The target was 2'-5' RNA ligase from an unclassified Chryseobacterium, possibly a single domain of the enzyme.

Target sequence: MREFTEKDLYELAEKIEEFKAKNSQAIKQPHITIGYQGDIESTNYANQIANRLTESGNNIESIILFSSGNAEDHYSISSAPDNSILVEIFSEK

Starting minibinder sequence: SNDPEAAIERARAAGLKALAIPIDSDDLDLYRRLKARYAGDANVEVHLIESFAGRKWVVVPLRNLN

A model of the two together, with the target as the first chain:
């Protein structure tokens, strides 16, 4: 199972801030959405990320994503259906 | 790579707020199939949604209604 490390948290926080700066007018929700495929491993990884982001003062919403099969990156940042920031978690290969 | 109906049932059992399925802009067949499949279930809504940066989604809100 993947571990979400302190280094990973620092990098994710920086990416989120960069995304906010780039998309400030398009983002319509104050929360961050975490999306994952719902298997045991990806749920565990998503929970780690959600816990760390909550500790940092963020409100977290979760959704299940279907058919997200990329294996190179652990996550990406994009838009969610409610126009919140989406942290999209890819399943392990 | 999973059946979207099975994914809906997993997400409902987990108490999650929604399932989201990213789609290509021209791919309405999934939306139509899921809309028809759940037409008789008052607890399952199927929506076609666009979000910023050009993303399209089929979204199934998952409310735990009795």
């Amino acid at each position: 199972m993947r571990e979400f490390t302190e280094k990973d948290l620092y990098e994710l926080a920086e990416k989120i801030e960069e995304f906010k700066a780039k998309n400030s007018q398009a983002i319509k929700q104050p929360h961050i959405t975490i999306g994952y495929q719902g298997d045991i491993e990806s749920t565990n990884y998503a929970n780690q990320i959600a816990n760390r982001l909550t500790e940092s003062g963020n409100n977290i919403e979760s959704i299940i994503l279907f058919s997200s099969g990329n294996a190179e990156d652990h996550y990406s940042i994009s838009s969610a259906p409610d126009n919140s920031i989406l942290v999209e978690i890819f399943s392990e290969k | 790579s999973n059946d979207p109906e099975a994914a809906i049932e997993r997400a409902r059992a987990a108490g999650l707020k929604a399932l989201a399925i990213p789609i290509d802009s021209d791919d309405l067949d999934l939306y139509r199939r899921l809309k028809a499949r759940y037409a008789g279930d008052a607890n399952v809504e199927v929506h076609l949604i666009e979000s910023f940066a050009g993303r399209k989604w089929v979204v199934v809100p998952l409310r735990n209604l009795n």

All structures and effects described here came from computational prediction, and no binding was measured.

In round 1, the binder swaps N2E+A18L were computed to be unfavorable. Asn2, in the binder's opening loop, had rested against target Phe66, while Ala18, in its first strand, had only grazed target Ile63 and Ile64. The variant could not be placed reliably on the target, so neither swap could be singled out, and the starting design remained the parent.

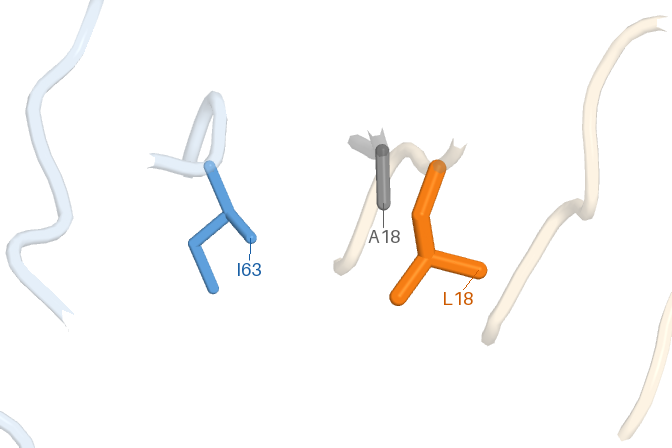
A18L beside target Ile63, with the old side chain in gray, the new one in orange and target residues in blue. Each close-up shows one of several predicted models, with close polar atoms joined by dashes; the text counts only contacts that most of the models share.

Round 2 tested L16M+L19K, which was expected to reduce affinity sharply and was discarded. Both binder leucines, one in a loop and one in the first strand, had packed against target Ile64. No dependable binding mode emerged, plausibly because a charged lysine suited this nonpolar surface poorly.

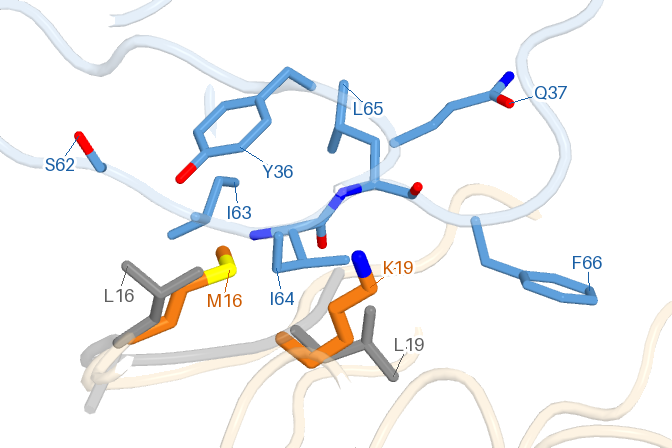
L16M+L19K overlaid on the parent's pose, near target Ile63, Ile64, Leu65 and Phe66.

With D3E+P4E+A11E+S51D in round 3, the modelled interface deteriorated, and the parent was kept. Glu4, in the binder's first helix, lost the packing that proline had made with target Phe66. In the second strand, Asp51 still hydrogen-bonded to target Ser79 but gave up the serine's bond to the Ala80 backbone and its contact with Pro81. Either loss may have contributed.

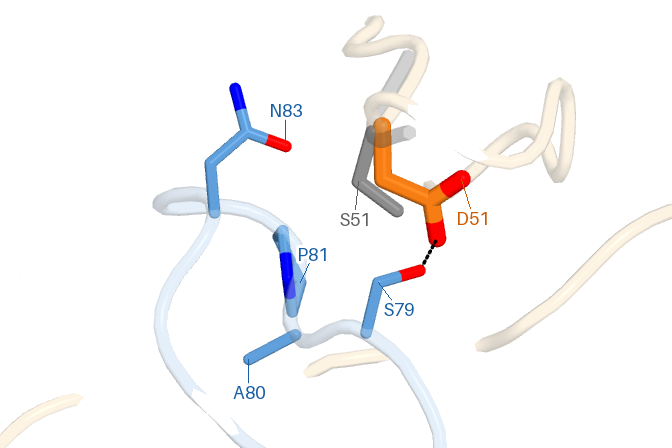
S51D with target Ser79, Ala80, Pro81 and Asn83.

The round 4 pair, D3N+I49V, was computed to be favorable and became the parent. Binder Asn3 brushed target Phe66 as the aspartate had, and the smaller Val49, in the second strand, still lay against target Pro81. These unchanged contacts did not explain the gain.

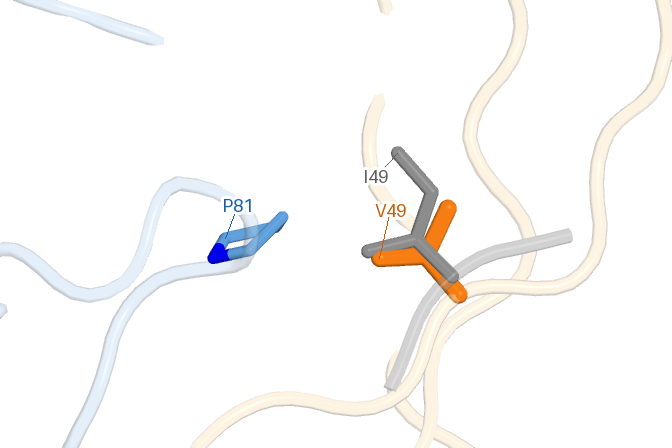
I49V next to target Pro81.

Round 5 introduced L16H+A53D, which was expected to enhance affinity and was carried forward. Binder His16 preserved the packing on target Ile64. Ala53, in a binder loop, had made no lasting contact, whereas Asp53 hydrogen-bonded to both the side chain and backbone of target Ser79. These bonds may have outweighed the loss of binder Ser51's contacts with target Ala80 and Pro81 and of binder Phe52's backbone bond to Ser79.

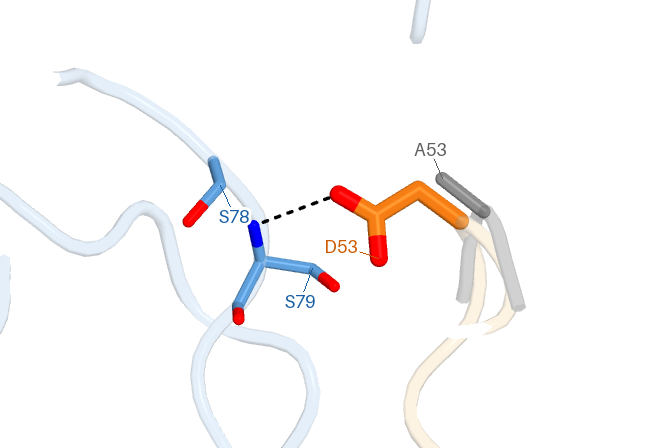
A53D alongside target Ser78 and Ser79.

In round 6, S51T+F52G was computed to be unfavorable and was dropped. The binder's Phe52, in the second strand, had nestled among target Phe19, Asn23, Ala26, Ile27, Ser79 and Asn83; glycine, lacking a side chain, kept only the backbone bond to Asn83. Binder Thr51 touched target Pro81, but positions 51 and 53 both lost hydrogen bonding to target Ser79.

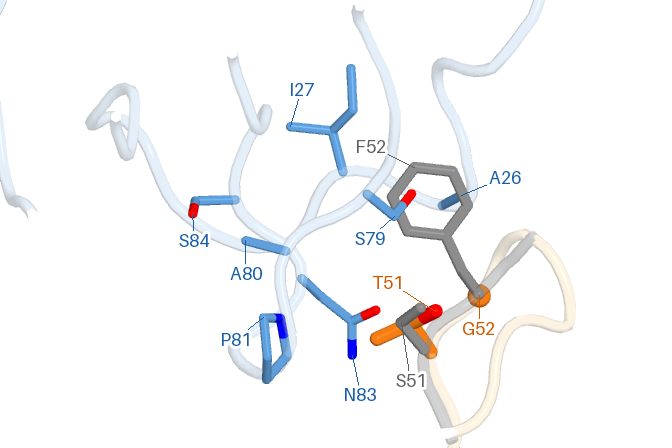
S51T+F52G among target Ala26, Ile27, Ser79, Pro81 and Asn83.

F52G+W57F, in round 7, left the modelled interface about as good as before, and the parent stayed. The packing of binder Phe52 again vanished, but Gly52 made backbone bonds to both target Ser79 and Asn83. In the binder's third strand, Phe57 kept the tryptophan's contacts with target Pro81 and Leu86 and added Leu65. These gains may have compensated, suggesting that the ring at position 52 was not indispensable.

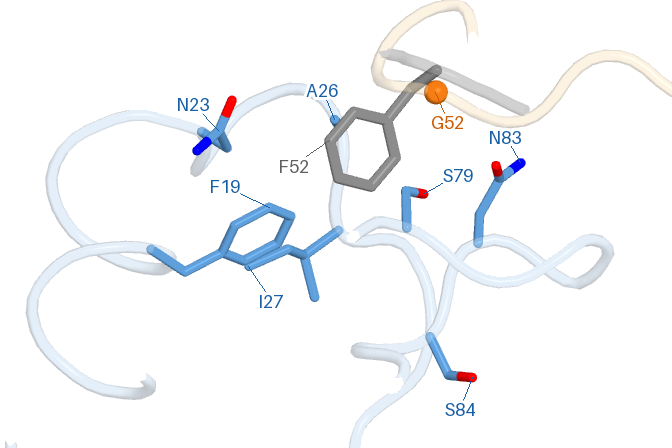
F52G with target Phe19, Asn23, Ala26, Ile27, Ser79 and Asn83.

Round 8 combined S1Q+F52P, which was computed to be strongly unfavorable and was set aside. The bound arrangement became uncertain. Since binder Ser1 had scarcely reached target Phe66, the proline was the likelier cause: it removed the aromatic ring, constrained the strand and lacked the amide hydrogen that a backbone can donate.

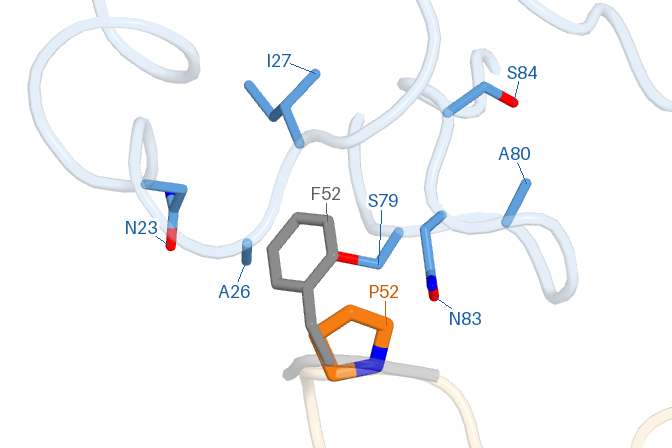
F52P near target Asn23, Ala26, Ile27, Ser79 and Asn83.

For S51P+F52G in round 9, the prediction was reduced affinity, so the parent stood. Binder Pro51 lay against target Ser79, Ala80 and Pro81 but had no hydroxyl to bond with Ser79, and binder Asp53 lost its bond to that serine's side chain too. The added packing apparently could not offset these losses together with the missing Phe52 ring.

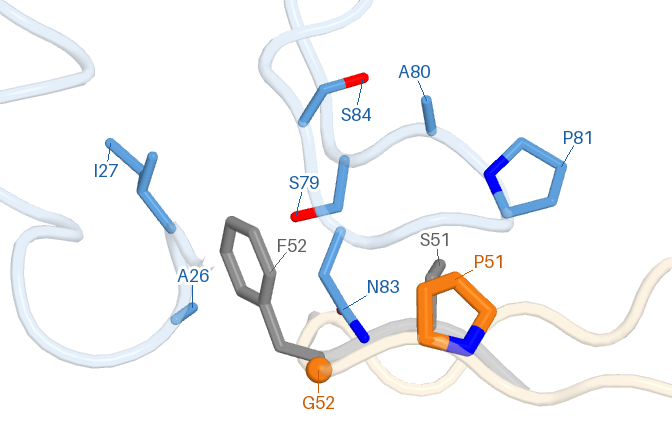
S51P+F52G beside target Ala26, Ile27, Ser79, Ala80, Pro81 and Asn83.

Round 10 applied S1M+S51N+F52M+D53I; the modelled interface deteriorated, and the set was not retained. Binder Met52 reached target Ala26, Lys28 and Asn83 but missed Phe19, Asn23 and Ile27, a possible cost of trading a flat ring for a flexible chain. Binder Ile53 could not reproduce the aspartate's bonds to target Ser79. In partial exchange, binder Asn51 bonded to the target backbone at Ser79 and Ala80, and binder Met1 met target Phe66.

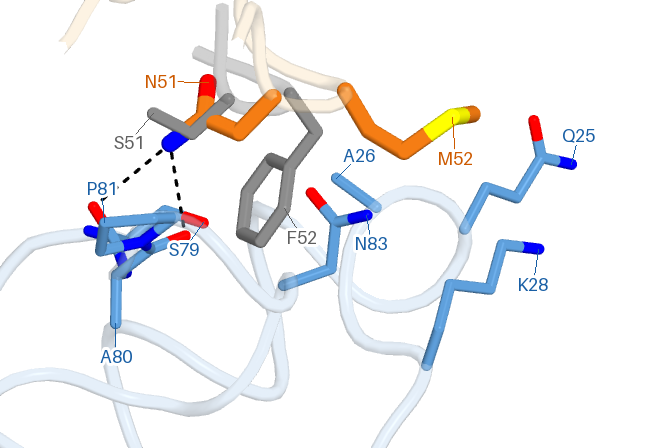
S51N+F52M with target Ala26, Lys28, Ser79, Ala80 and Asn83.

In round 11, S1V+L19V+A20F+R55Q was expected to reduce affinity greatly and was rejected. Binder Leu19 had covered target Ile64, Leu65 and Phe66, whereas valine hardly reached Ile64. Binder Ala20 had paired its backbone with target Ile64 and Phe66, and the bulky Phe20 kept only the Phe66 pairing. In the third strand, Gln55 lost the arginine's salt bridge to target Glu88 and hydrogen bond to Ser78. The damage could not be assigned to one swap.

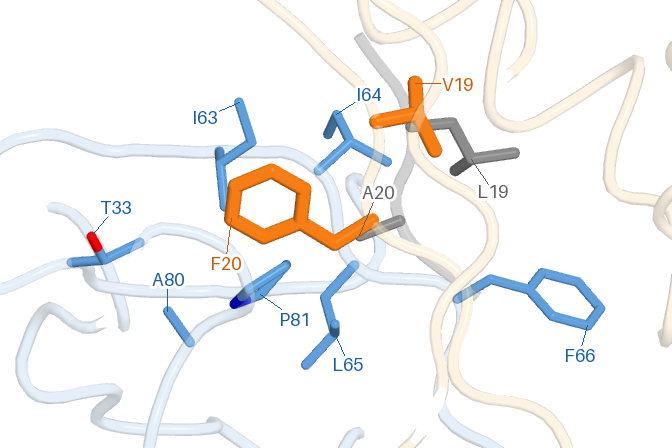
L19V+A20F along target Ile63, Ile64, Leu65 and Phe66, with Pro81 also drawn.

With V49H+D53L in round 12, the modelled interface improved, giving a new parent. Binder His49 kept the packing on target Pro81 and added a hydrogen bond to its backbone. Binder Leu53 exchanged the bonds to target Ser79 for a nonpolar contact with target Phe19. Binder Ser51 and Phe52 also recovered the contacts lost in round 5, so the benefit may have been spread along the strand.

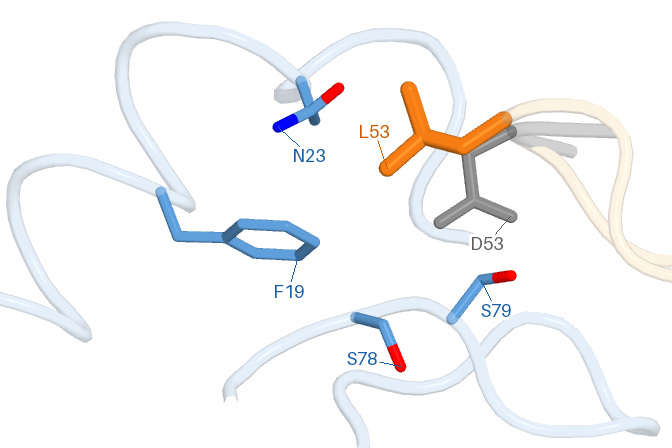
D53L near target Phe19, Asn23, Ser78 and Ser79.

The swaps of round 13, L19Q+F52M, were computed to be highly unfavorable and went no further. No reliable complex was obtained. Methionine at binder position 52 had still allowed a defined pose in round 10, which cast suspicion on placing polar glutamine against target Ile64, Leu65 and Phe66, although the backgrounds differed.

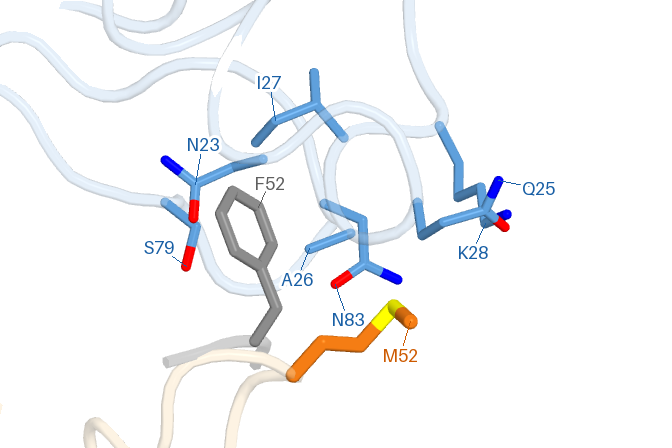
F52M among target Asn23, Ala26, Ile27, Lys28 and Asn83.

Round 14 brought A18Q+L19I+D24E+H49V, which was expected to enhance affinity and replaced the parent. Binder Gln18 packed against target Ile63, which alanine had only skimmed. Binder Ile19 kept a nonpolar contact with target Ile64, though not with Leu65 or Phe66, and binder Glu24 made no stable contact. Restoring Val49 removed the histidine's bond to target Pro81, so that bond appeared dispensable. The contacts accounted for the gain only in part.

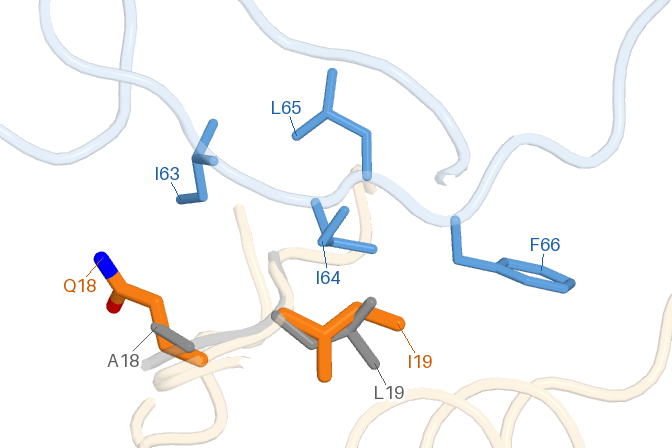
A18Q+L19I against target Ile63, Ile64, Leu65 and Phe66.

In round 15, N3D+P4R+A7Q+R55Q made the modelled interface deteriorate markedly, and the parent was unchanged. Arg4 and Gln7 in the binder's helix still touched target Phe66, but neutral Gln55 again engaged neither target Ser78 nor Glu88. As in round 11, the missing salt bridge was a plausible cause, although binder Ser51 also lost target Ala80 and Pro81, and binder Phe52 lost target Phe19.

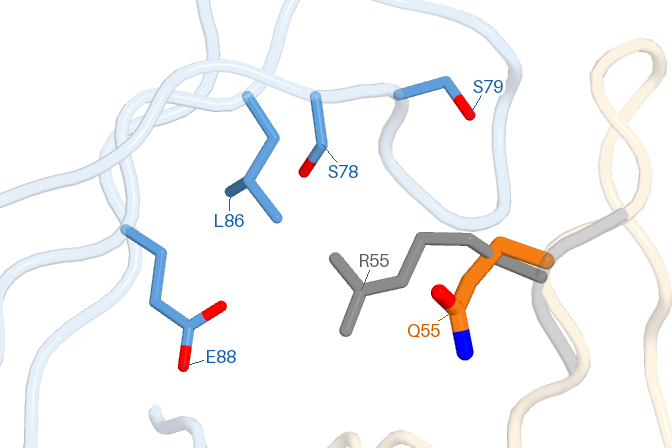
R55Q with target Ser78, Ser79, Leu86 and Glu88.

H16L+S51I+F52L+W57F, tested in round 16, was computed to be very unfavorable and was not adopted. Binder Leu16 still packed on target Ile64, but Ile51 could not form the serine's hydrogen bonds to target Ser79 and Ala80. Binder Leu52 missed target Phe19, Asn23 and Ile27, while binder Phe57 gained target Leu65 but lost Ala80 and Leu86. Weakening these neighboring contacts together probably exceeded what the interface could absorb.

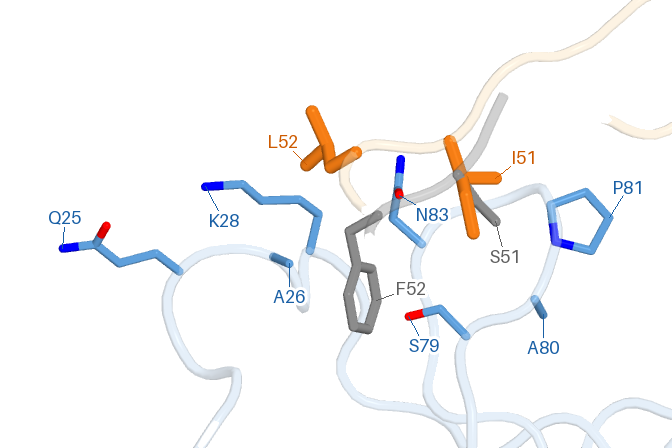
S51I+F52L near target Ala26, Lys28, Ser79, Pro81 and Asn83.

Round 17 paired F52G+L53D, which was expected to reduce affinity and was discarded. Binder Asp53 bonded to target Ser79, but neither swapped residue touched target Phe19 any longer. Binder Ser51 also lost its hydrogen bonds, so the aspartate seemed a poor substitute for the combined packing and polar contacts.

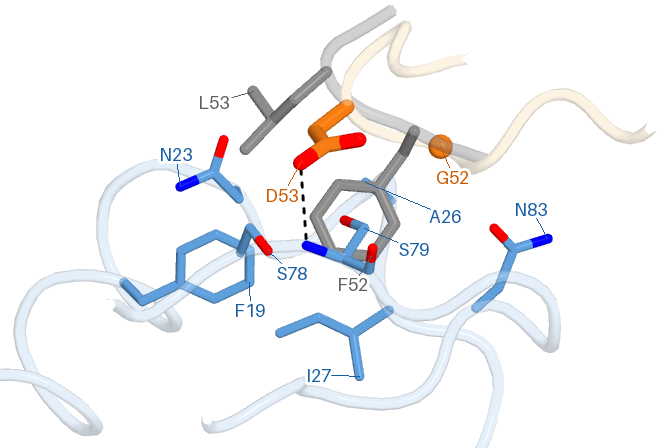
F52G+L53D with target Phe19, Asn23, Ala26, Ile27, Ser79 and Asn83.

In round 18, A20K+R55E was computed to be severely unfavorable, leaving the parent in place. The binder had no well-defined position on the target. Lys20 presumably crowded the site where alanine had met target Ile63 and paired with the target's backbone, while Glu55 would have faced the like charge of target Glu88.

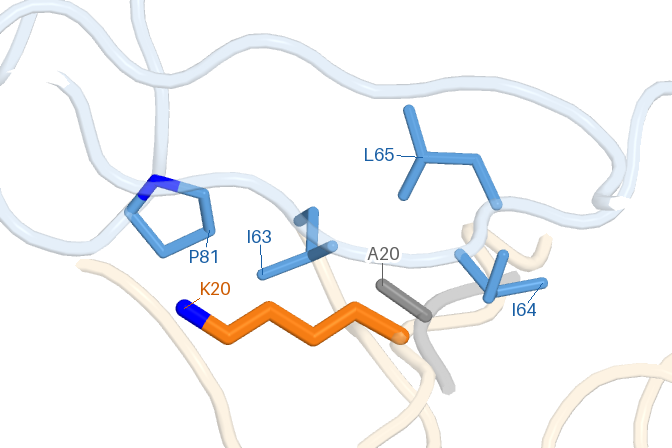
A20K beside target Ile63, Ile64, Leu65 and Pro81.

With S51P+L53D in round 19, the modelled interface deteriorated, and the parent was retained. Binder Pro51 offered packing in place of hydrogen bonds to target Ser79 and Ala80, and Asp53 traded target Phe19 for bonds to Ser79. Binder Phe52 lost its backbone bond to Ser79 and binder Arg55 its bond to target Ser78, suggesting that the disturbance spread to nearby residues.

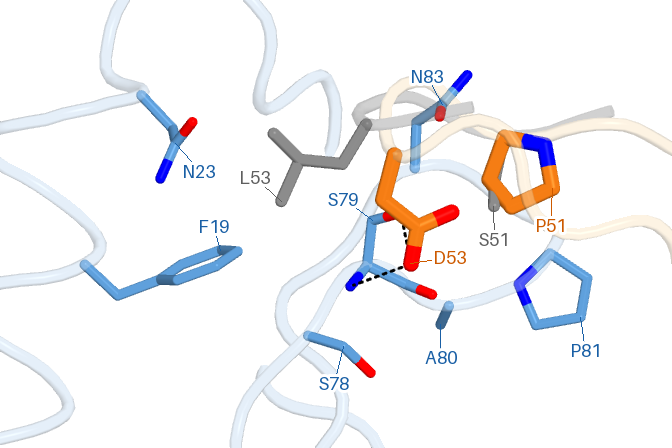
S51P+L53D near target Phe19, Ser78, Ser79, Ala80 and Pro81.

The best design came from round 14 and carried D3N+L16H+A18Q+L19I+D24E+I49V+A53L relative to the start. Its interface was modelled with confidence and was computed to be far more favorable than the original.

Final minibinder sequence: SNNPEAAIERARAAGHKQIAIPIESDDLDLYRRLKARYAGDANVEVHLVESFLGRKWVVVPLRNLN

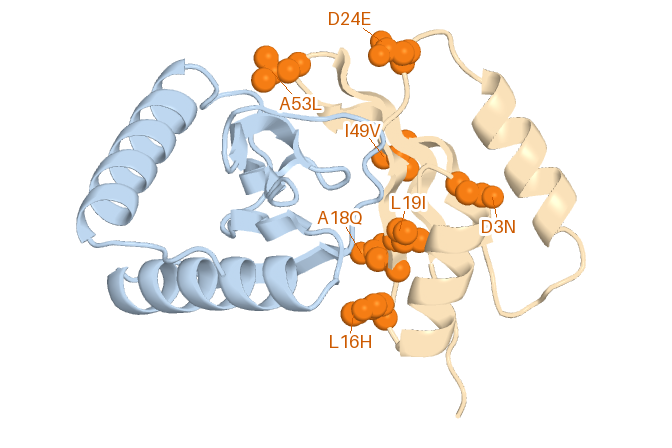
The final complex, with the target in pale blue, the binder in pale orange and side chains that differ from the start as orange spheres.

The predictions favored a binder that engaged two regions of the target, although every swap was tested in company and individual preferences remained inferences. Along target Ile63 to Phe66, they favored backbone pairing through a small Ala20, leucine or isoleucine at binder position 19, and packing from binder His16 and Gln18. Binder Pro4, Ala7 and Ile21 covered target Phe66.

Around target Ser78 to Glu88, the predictions favored a small hydrogen-bonding Ser51 and a positively charged Arg55 facing Glu88, with binder Val49, Trp57 and Val59 against target Pro81. An aromatic Phe52 and a nonpolar Leu53 extended the binder's contact to target Phe19, though glycine at 52 was tolerated alongside Phe57. The changes to avoid, by these predictions, were polar or shorter side chains at binder position 19, bulk at 20, replacement of Ser51, proline at 52, and loss or reversal of the charge at 55.